A binding site built from loops poses an awkward chemical problem. This one, on a bacterial EfeO-type cupredoxin-like domain-containing protein, mixed charged and polar groups with a scattering of hydrophobic side chains. Polar groups give up water when a partner covers them, so a binder has to offer well-placed replacements. The candidate here was an 82-residue minibinder.

Target sequence: MWFVRKARISQSRRPKLTLLLALLIAMAFAQWRCAENPLQPEVRGPNEVWILSTGFDPSTLTVRINTTVTWINKDNVKHDVTSGLPGNVENQFDPSVNLSQNERHPVLFDQSGTFNYFCSIHRNNHGTGRIIVQ

Starting binder: EVIFDIKVKYSGDEPLPASATVEDVPNVYADVFSKKEYEDGKPRRKYFLKVINDNDSEVDFKATATVGDKTFTFTGTVKPIQ

Predicted structure:
Amino acid sequence: MWFVRKARISQSRRPKLTLLLALLIAMAFAQWRCAENPLQPEVRGPNEVWILSTGFDPSTLTVRINTTVTWINKDNVKHDVTSGLPGNVENQFDPSVNLSQNERHPVLFDQSGTFNYFCSIHRNNHGTGRIIVQ
Amino acid sequence: EVIFDIKVKYSGDEPLPASATVEDVPNVYADVFSKKEYEDGKPRRKYFLKVINDNDSEVDFKATATVGDKTFTFTGTVKPIQ
Repeated sequence: MWFVRKARISQSRRPKLTLLLALLIAMAFAQWRCAENPLQPEVRGPNEVWILSTGFDPSTLTVRINTTVTWINKDNVKHDVTSGLPGNVENQFDPSVNLSQNERHPVLFDQSGTFNYFCSIHRNNHGTGRIIVQ
Repeated sequence: EVIFDIKVKYSGDEPLPASATVEDVPNVYADVFSKKEYEDGKPRRKYFLKVINDNDSEVDFKATATVGDKTFTFTGTVKPIQ
């Protein structure tokens, strides 16, 4: 008279091996990706300026006439590149939009001179930079 | 931050002299900047007012921008820098 019906319910939904394998694969990917890049630090290019949380790197960059300088935001906070100094925008070259992380702002410098710039979002709290074109 | 377009009737692409002031609100700053754009293959300079708030809370402001010999007044609110 008594029989166990519970066995039919449990075996129809036993993807535990597939789920366990998927979890192990995901964990392996996570470990492999974490270890993949810890020994390959990024190197700044010769005509690049990095925008960091602490300011511009380098803060003074010297280039020849007809050089394209590229700003790259390496911070996870938005920054911009604005020609001039805080409170005295000079408009000597086109400003960037607000740059998200890893966004770029290339500018061709085809005239000699000294070109100051700053982040108009953070102003004096981010420092200033300059491009010397010789 | 808050950005306003400044509607300046100027057909050249050379920057006009520009400046901005903010009425008596501490730690609120304004700058006028411009960008060369091309309309129908002709260069044109667009002007913008950017207002930033270095306070801990949202504040009201009144800013005056000067572009060339023209002045423009802007009011609004601005959230703290993020």

Every structure and outcome below came from computer prediction, not from an assay. Each step mutated the baseline, meaning the best design so far, and was compared with it.

## Step 1: E1P+K36R+K50T+I52Y

In the starting binder, E1 hydrogen-bonded to target N98, the K36 backbone bonded to target D94, and I52 rested against target I121 and R123. Binder K50 formed a salt bridge with target D80 and hydrogen bonds to N98 and S120.

Together, the mutations seemed to hurt predicted binding. The variant could not be placed reliably on the target. Lost polar contacts were a plausible cause, but no single mutation could be blamed.

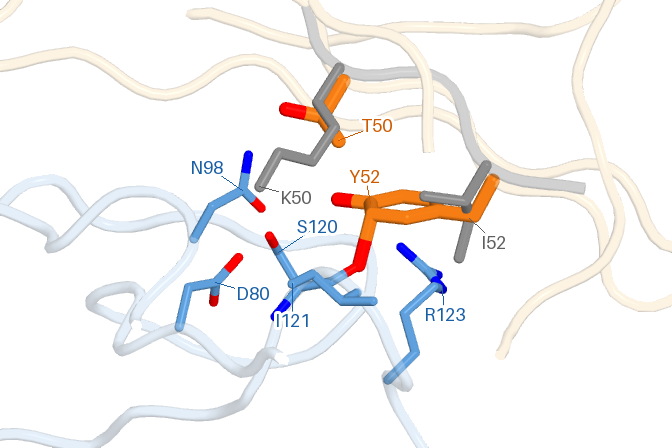
I52Y and K50T with target D80, N98, S120, I121 and R123, showing old side chains in gray, new ones in orange and target residues in blue. These views use one predicted model apiece and draw its polar contacts as dashes; the discussion ignores those that don't recur across predictions.

## Step 2: V32F

Binder V32, on strand 3, only grazed target V89 and N91. Changing it to phenylalanine brought a decline in predicted binding and left the binding geometry uncertain. A light contact need not mean spare room, and the ring may have been too bulky here.

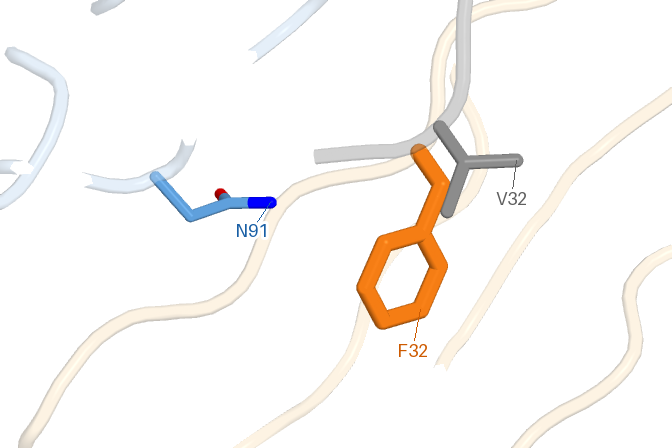
V32F with target N91.

## Step 3: D31Q+K35L+K50Y

Binder D31 paired with target R123, touched V89 and hydrogen-bonded to the G87 backbone. Binder K35 brushed target D94 and P95, while K50 held D80, N98 and S120.

The mutant showed diminished binding in the model, with no dependable docking. Removing the charged partners of both target R123 and D80 probably contributed.

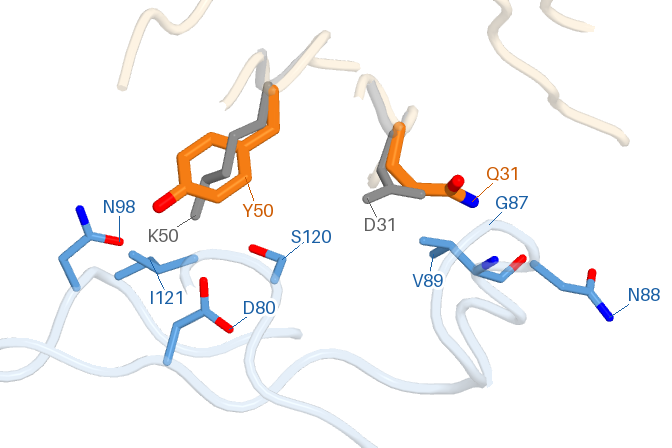
D31Q and K50Y, overlaid on the earlier pose, near target D80, G87, V89, N98 and S120.

## Step 4: A18S

Binder A18, on strand 2, had no consistent contact with the target. The model said serine strengthened the interface greatly, and A18S entered the baseline.

S18 just reached target N91. A small hydroxyl could suit that polar neighbor, but so faint a contact did not explain so large a gain.

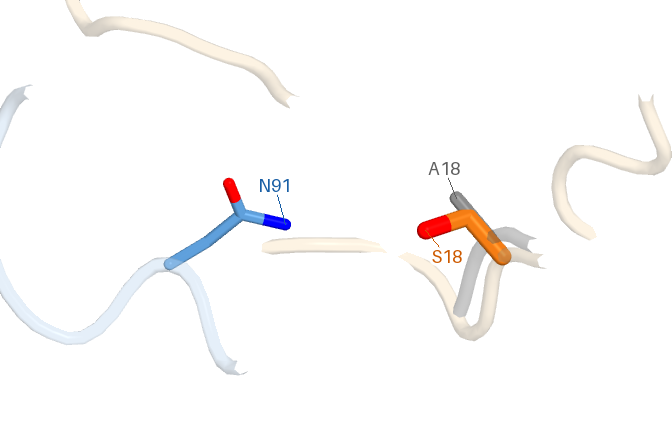
A18S with target N91.

## Step 5: S18K+K36A+R45H

Binder S18 and R45 both lightly touched target N91, and the K36 backbone bonded to target D94. Predicted affinity after these mutations was sharply reduced, and no clear binding mode emerged.

Alanine can still make backbone hydrogen bonds, so crowding by the long lysine at 18 was one suspect, though it was not tested alone.

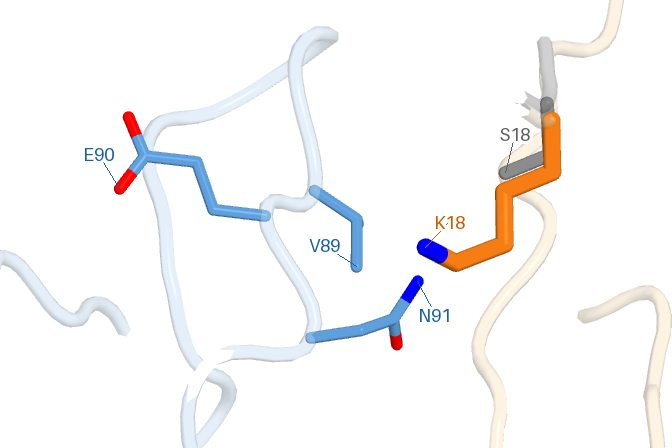
S18K, overlaid on the earlier pose, with target V89, E90 and N91.

## Step 6: V2E+E14K+I52V

Binder V2 and E14 made no lasting target contacts, while I52 lay against target I121. With these mutations, the binder likely ranked below the baseline.

E2 and K14 stayed off the interface, and V52 only skimmed target S120 and I121. The shorter side chain may have loosened that hydrophobic contact.

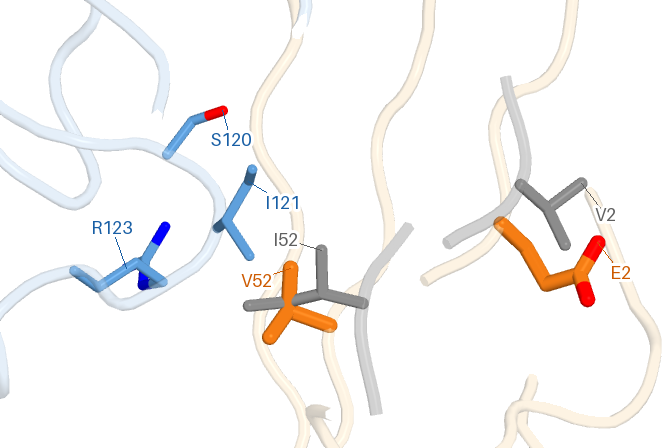
I52V and V2E with target S120, I121 and R123.

## Step 7: S18R+F33Y+K50S

Binder S18 sat at the edge of target N91, F33 leaned on target P95, and K50 bonded to target D80 and S120. This combination seemed to hurt predicted binding badly, leaving no trustworthy complex.

Serine at 50 could not replace the salt bridge, although the larger residue at 18 or the added hydroxyl at 33 might also have mattered.

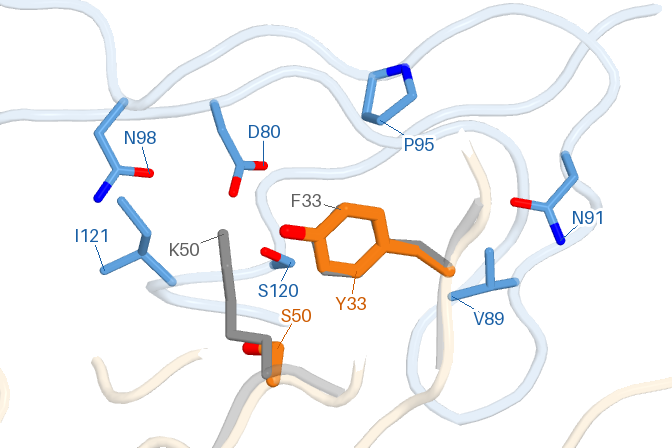
F33Y and K50S, overlaid on the earlier pose, near target D80, V89, P95 and S120.

## Step 8: I52V

This time binder I52, the neighbor of target I121, was shortened on its own. The predicted result was a decline in binding.

V52 still met target I121, while binder K35 shifted from target D94 to P95. Losing a methyl group may have subtly altered how the binder sat, at least in this sequence.

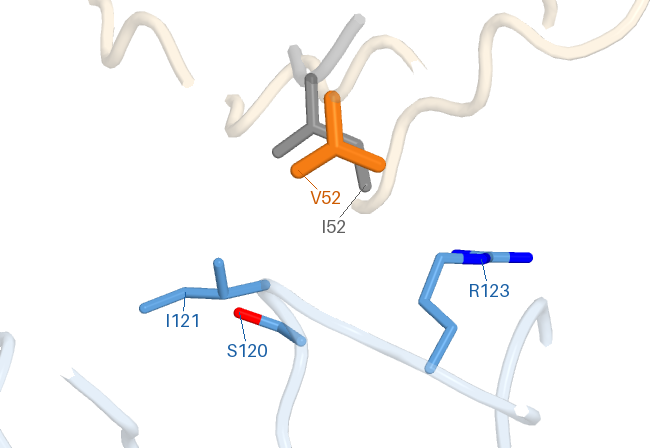
I52V with target S120, I121 and R123.

## Step 9: I81L

Binder I81, in a loop at the chain's end, grazed target I121 and H122. The leucine mutant had diminished binding in the prediction.

L81 kept a faint contact with target I121 but lost H122. Since the two side chains are isomers, branching may have mattered, though such light contacts were thin evidence.

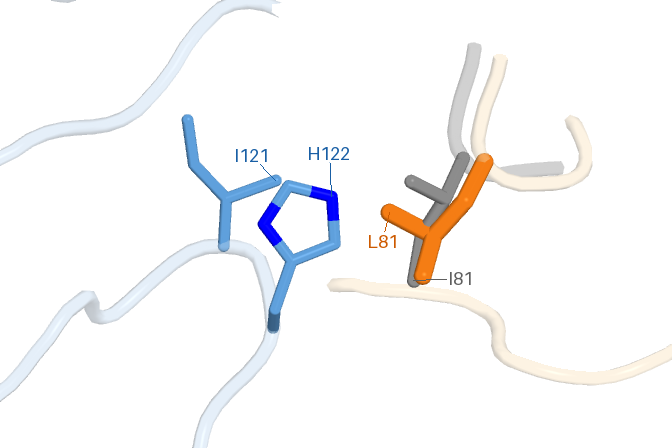
I81L with target I121 and H122.

## Step 10: S34W

Binder S34 hydrogen-bonded to target N91 through both backbone and side chain. The model said tryptophan weakened the interface severely, and it found no convincing placement.

The large ring removed the hydroxyl and probably kept strand 3 from approaching the target loop closely.

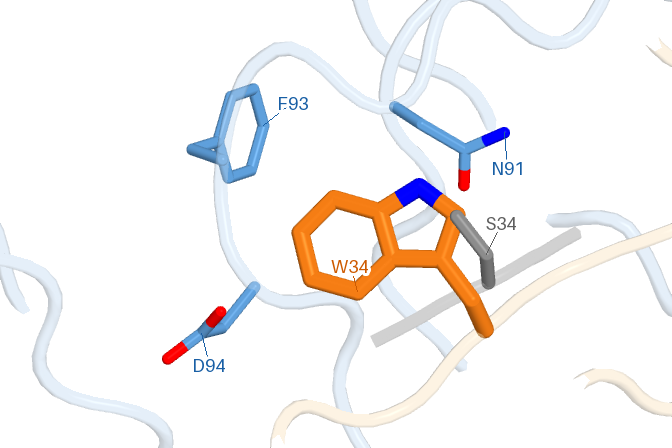
S34W with target N91, F93 and D94.

## Step 11: K50E

This mutation reversed the charge of binder K50, the partner of target D80 and S120. Computed affinity was greatly reduced, and the docking became unreliable.

The likely reason was electrostatic: a salt bridge gave way to an acid facing another acid.

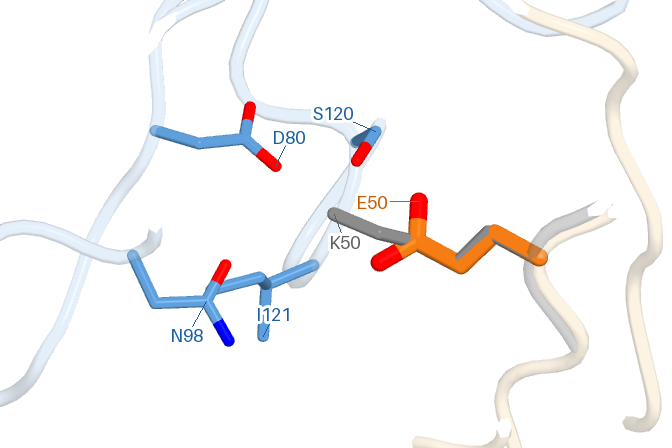
K50E, overlaid on the earlier pose, with target D80, N98, S120 and I121.

## Step 12: D5P+F33L+I52V+K70E

Binder D5 and K70 had no regular target contacts, while F33 touched target P95 and I52 touched target I121. The variant was predicted to rank above the baseline, and all four mutations were carried forward.

L33 reached target V89 as well as P95, and V52 kept I121. P5 and E70 stayed out of contact, and binder D31 lost its bond to target G87. Leucine may have fitted the hydrophobic patch better, but the credit belonged to the group, which included a valine that had been unfavorable alone.

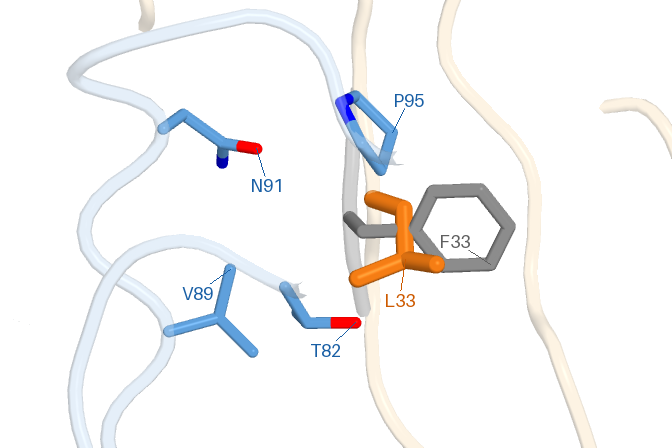
F33L with target T82, V89, N91 and P95.

## Step 13: K35M+K36R+K50R

Binder K35 and the K36 backbone both engaged target D94, and K50 bonded to target D80, N98 and S120. The mutations seemed to hurt modelled binding substantially.

R50 kept D80 and S120 but traded N98 for T82. M35 still lay against target D94, R36 lost the backbone bond, and binder P15 left target N91. Keeping the salt bridge was apparently not enough, perhaps because the surrounding geometry had shifted.

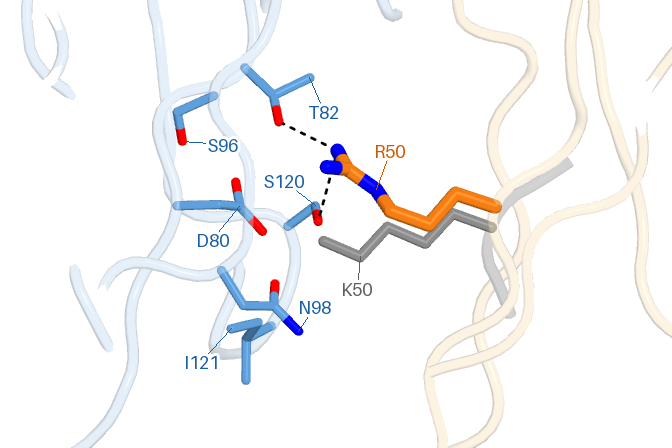
K50R with target D80, T82, N98 and S120.

## Step 14: E14K+P43L+V52I

Binder E14 and P43 lay outside the interface, and V52 contacted target I121. The predicted outcome was an improvement, making this variant the baseline.

The restored I52 also contacted target I121, while K14 and L43 made no steady contacts. Binder V32 gained a backbone hydrogen bond to target N91, and P15 lost touch with it. Isoleucine's return agreed with step 8, but its share of the gain could not be separated.

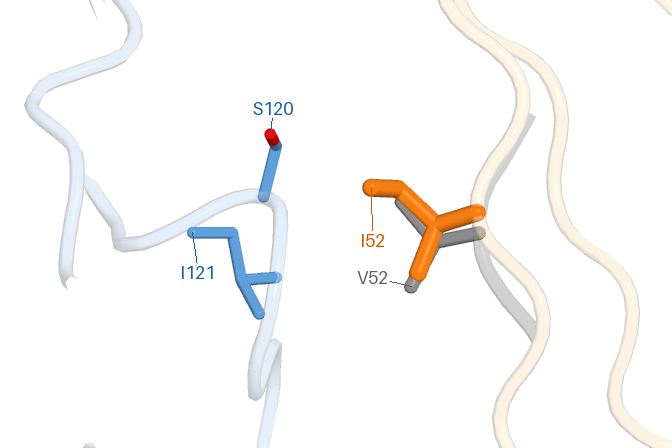
V52I with target S120 and I121.

## Step 15: D31W+S34Q+F48M

Binder D31 touched target V89 and paired with R123, S34 hydrogen-bonded to target N91, and F48 brushed target P95. The mutant's predicted binding was greatly diminished.

W31 spread across target V89, F118, S120 and R123, and binder D54 took over the salt bridge. Q34 kept the backbone bond to N91 but not the side-chain one, and M48 fell out of contact. Binder K35 and I52 lost their target contacts, while K36 settled against target D94. Tryptophan's broader reach apparently failed to offset the rearrangement.

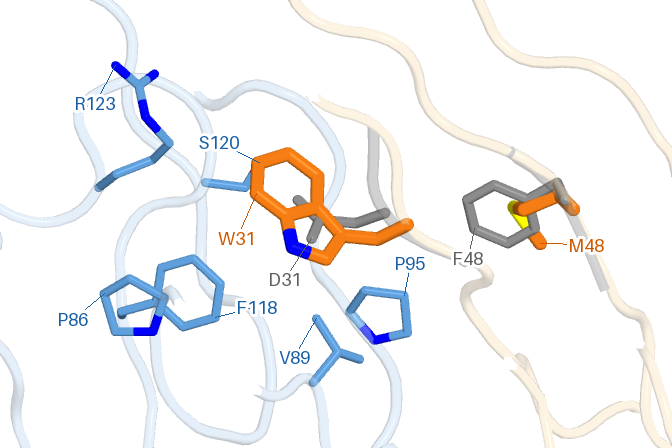
D31W and F48M with target V89, P95, F118, S120 and R123.

## Step 16: K46P

Binder K46 sat in a loop with no persistent target contact. The model said proline strengthened the interface, and K46P joined the baseline.

P46 stayed off the target too. Binder P15 and S34 nestled against target N91, while L33 lost target P95 and I52 lost I121. Proline may have stiffened the loop, but the contacts offered no clear explanation.

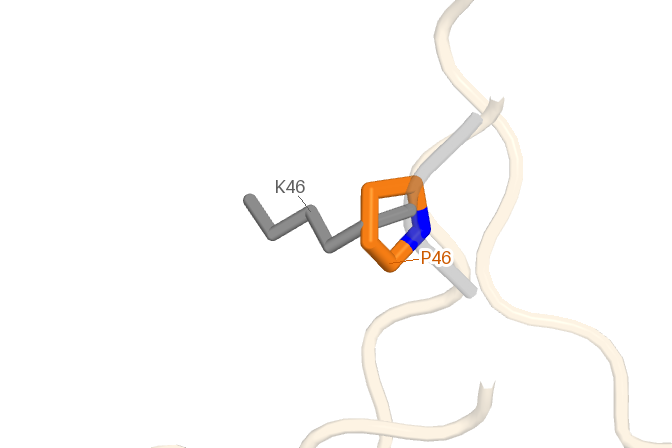
K46P, with no target residue close enough to draw.

## Step 17: E1D+K35E+K50D

Binder E1 bonded to target N98, K35 rested on target D94, and K50 linked target D80, N98 and S120. Expected affinity was heavily reduced, with no reliable bound arrangement.

Both lysines had become acids beside target aspartates, so repulsion was the likely cause.

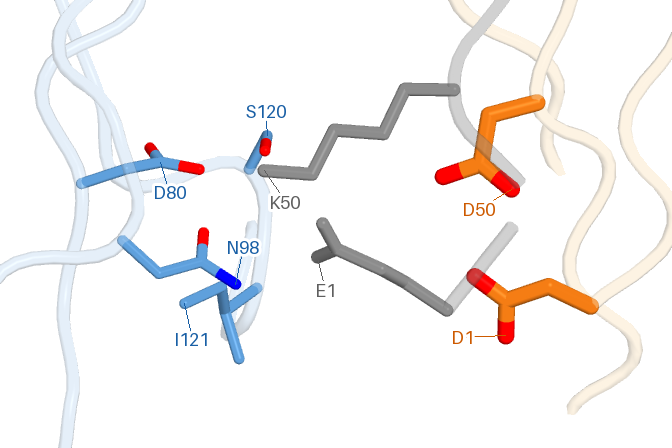
K50D and E1D with target D80, N98, S120 and I121.

## Step 18: D31G+L33H+K50Y

Binder D31 and L33 both contacted target V89, while D31 and K50 formed salt bridges to target R123 and D80, respectively. The variant was predicted to rank far below the baseline and could not be positioned with confidence.

It gave up those charge pairs and put a polar ring at a hydrophobic contact, any of which could have contributed.

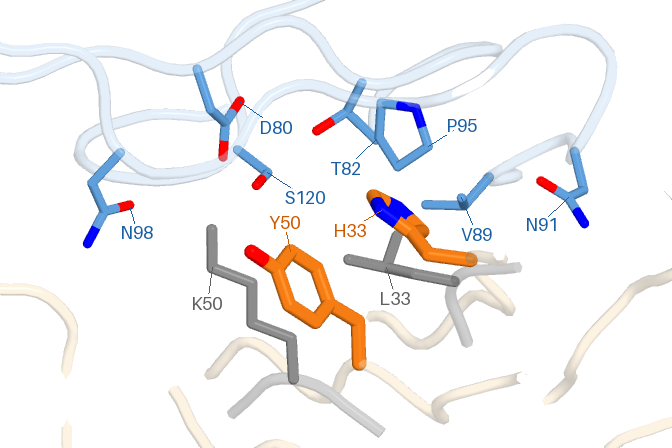
L33H and K50Y near target D80, V89, P95, N98 and S120.

## Step 19: K50I

Here only binder K50 changed, with its bonds to target D80, N98 and S120. Isoleucine seemed to hurt predicted binding severely, leaving the complex ill-defined.

Unlike glutamate, it brought no repulsion, suggesting that losing lysine's amino group was costly in itself.

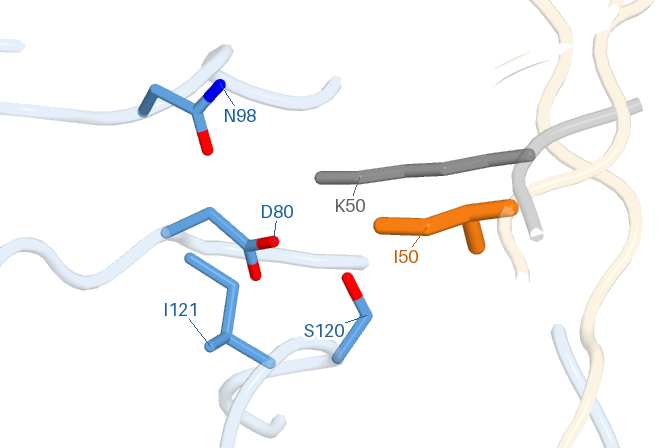
K50I with target D80, N98, S120 and I121.

## What this target wants

The best design came from step 16 and carried D5P+E14K+A18S+F33L+P43L+K46P+K70E. It was predicted to bind far better than the start, with a confidently modelled interface.

Final binder: EVIFPIKVKYSGDKPLPSSATVEDVPNVYADVLSKKEYEDGKLRRPYFLKVINDNDSEVDFKATATVGDETFTFTGTVKPIQ

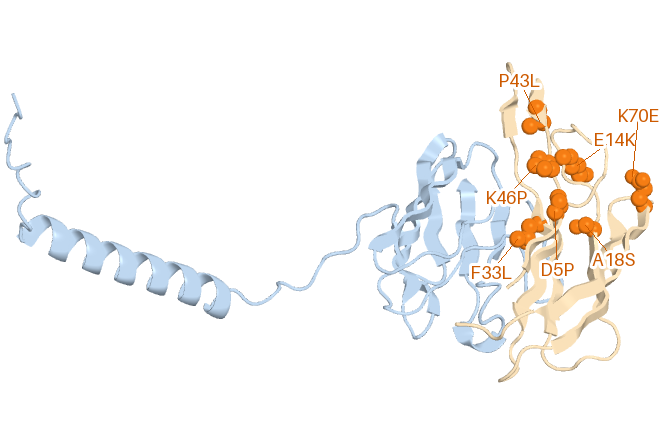
The final complex, with the target pale blue, the binder pale orange and side chains that differ from the start as orange spheres.

Above all, the predictions favored lysine at binder position 50, facing target D80, N98 and S120. Every variant that replaced it fared worse, although only glutamate and isoleucine were tried alone. Binder E1 also bonded to target N98, while an acid at 31 and tyrosine at 29 met target R123.

Along strand 3 and the following loop, the predictions favored a close backbone approach, with binder V32 and S34 bonding to target N91 and K36 to target D94. Compact side chains suited positions 32 and 34, as serine did at 18. The best design also placed binder P15 against target N91 and K35 against target D94.

Its hydrophobic contacts were modest, with binder L33 on target V89 and binder I81 on target I121. Isoleucine was preferred in single comparisons at both 81 and 52, though I52 ended without a firm contact. Away from the interface, proline at 46 was favored.

The predictions argued against large aromatics at binder positions 32 and 34, acids facing the target's aspartates, and any trade of K50's polar bonds for hydrophobic bulk.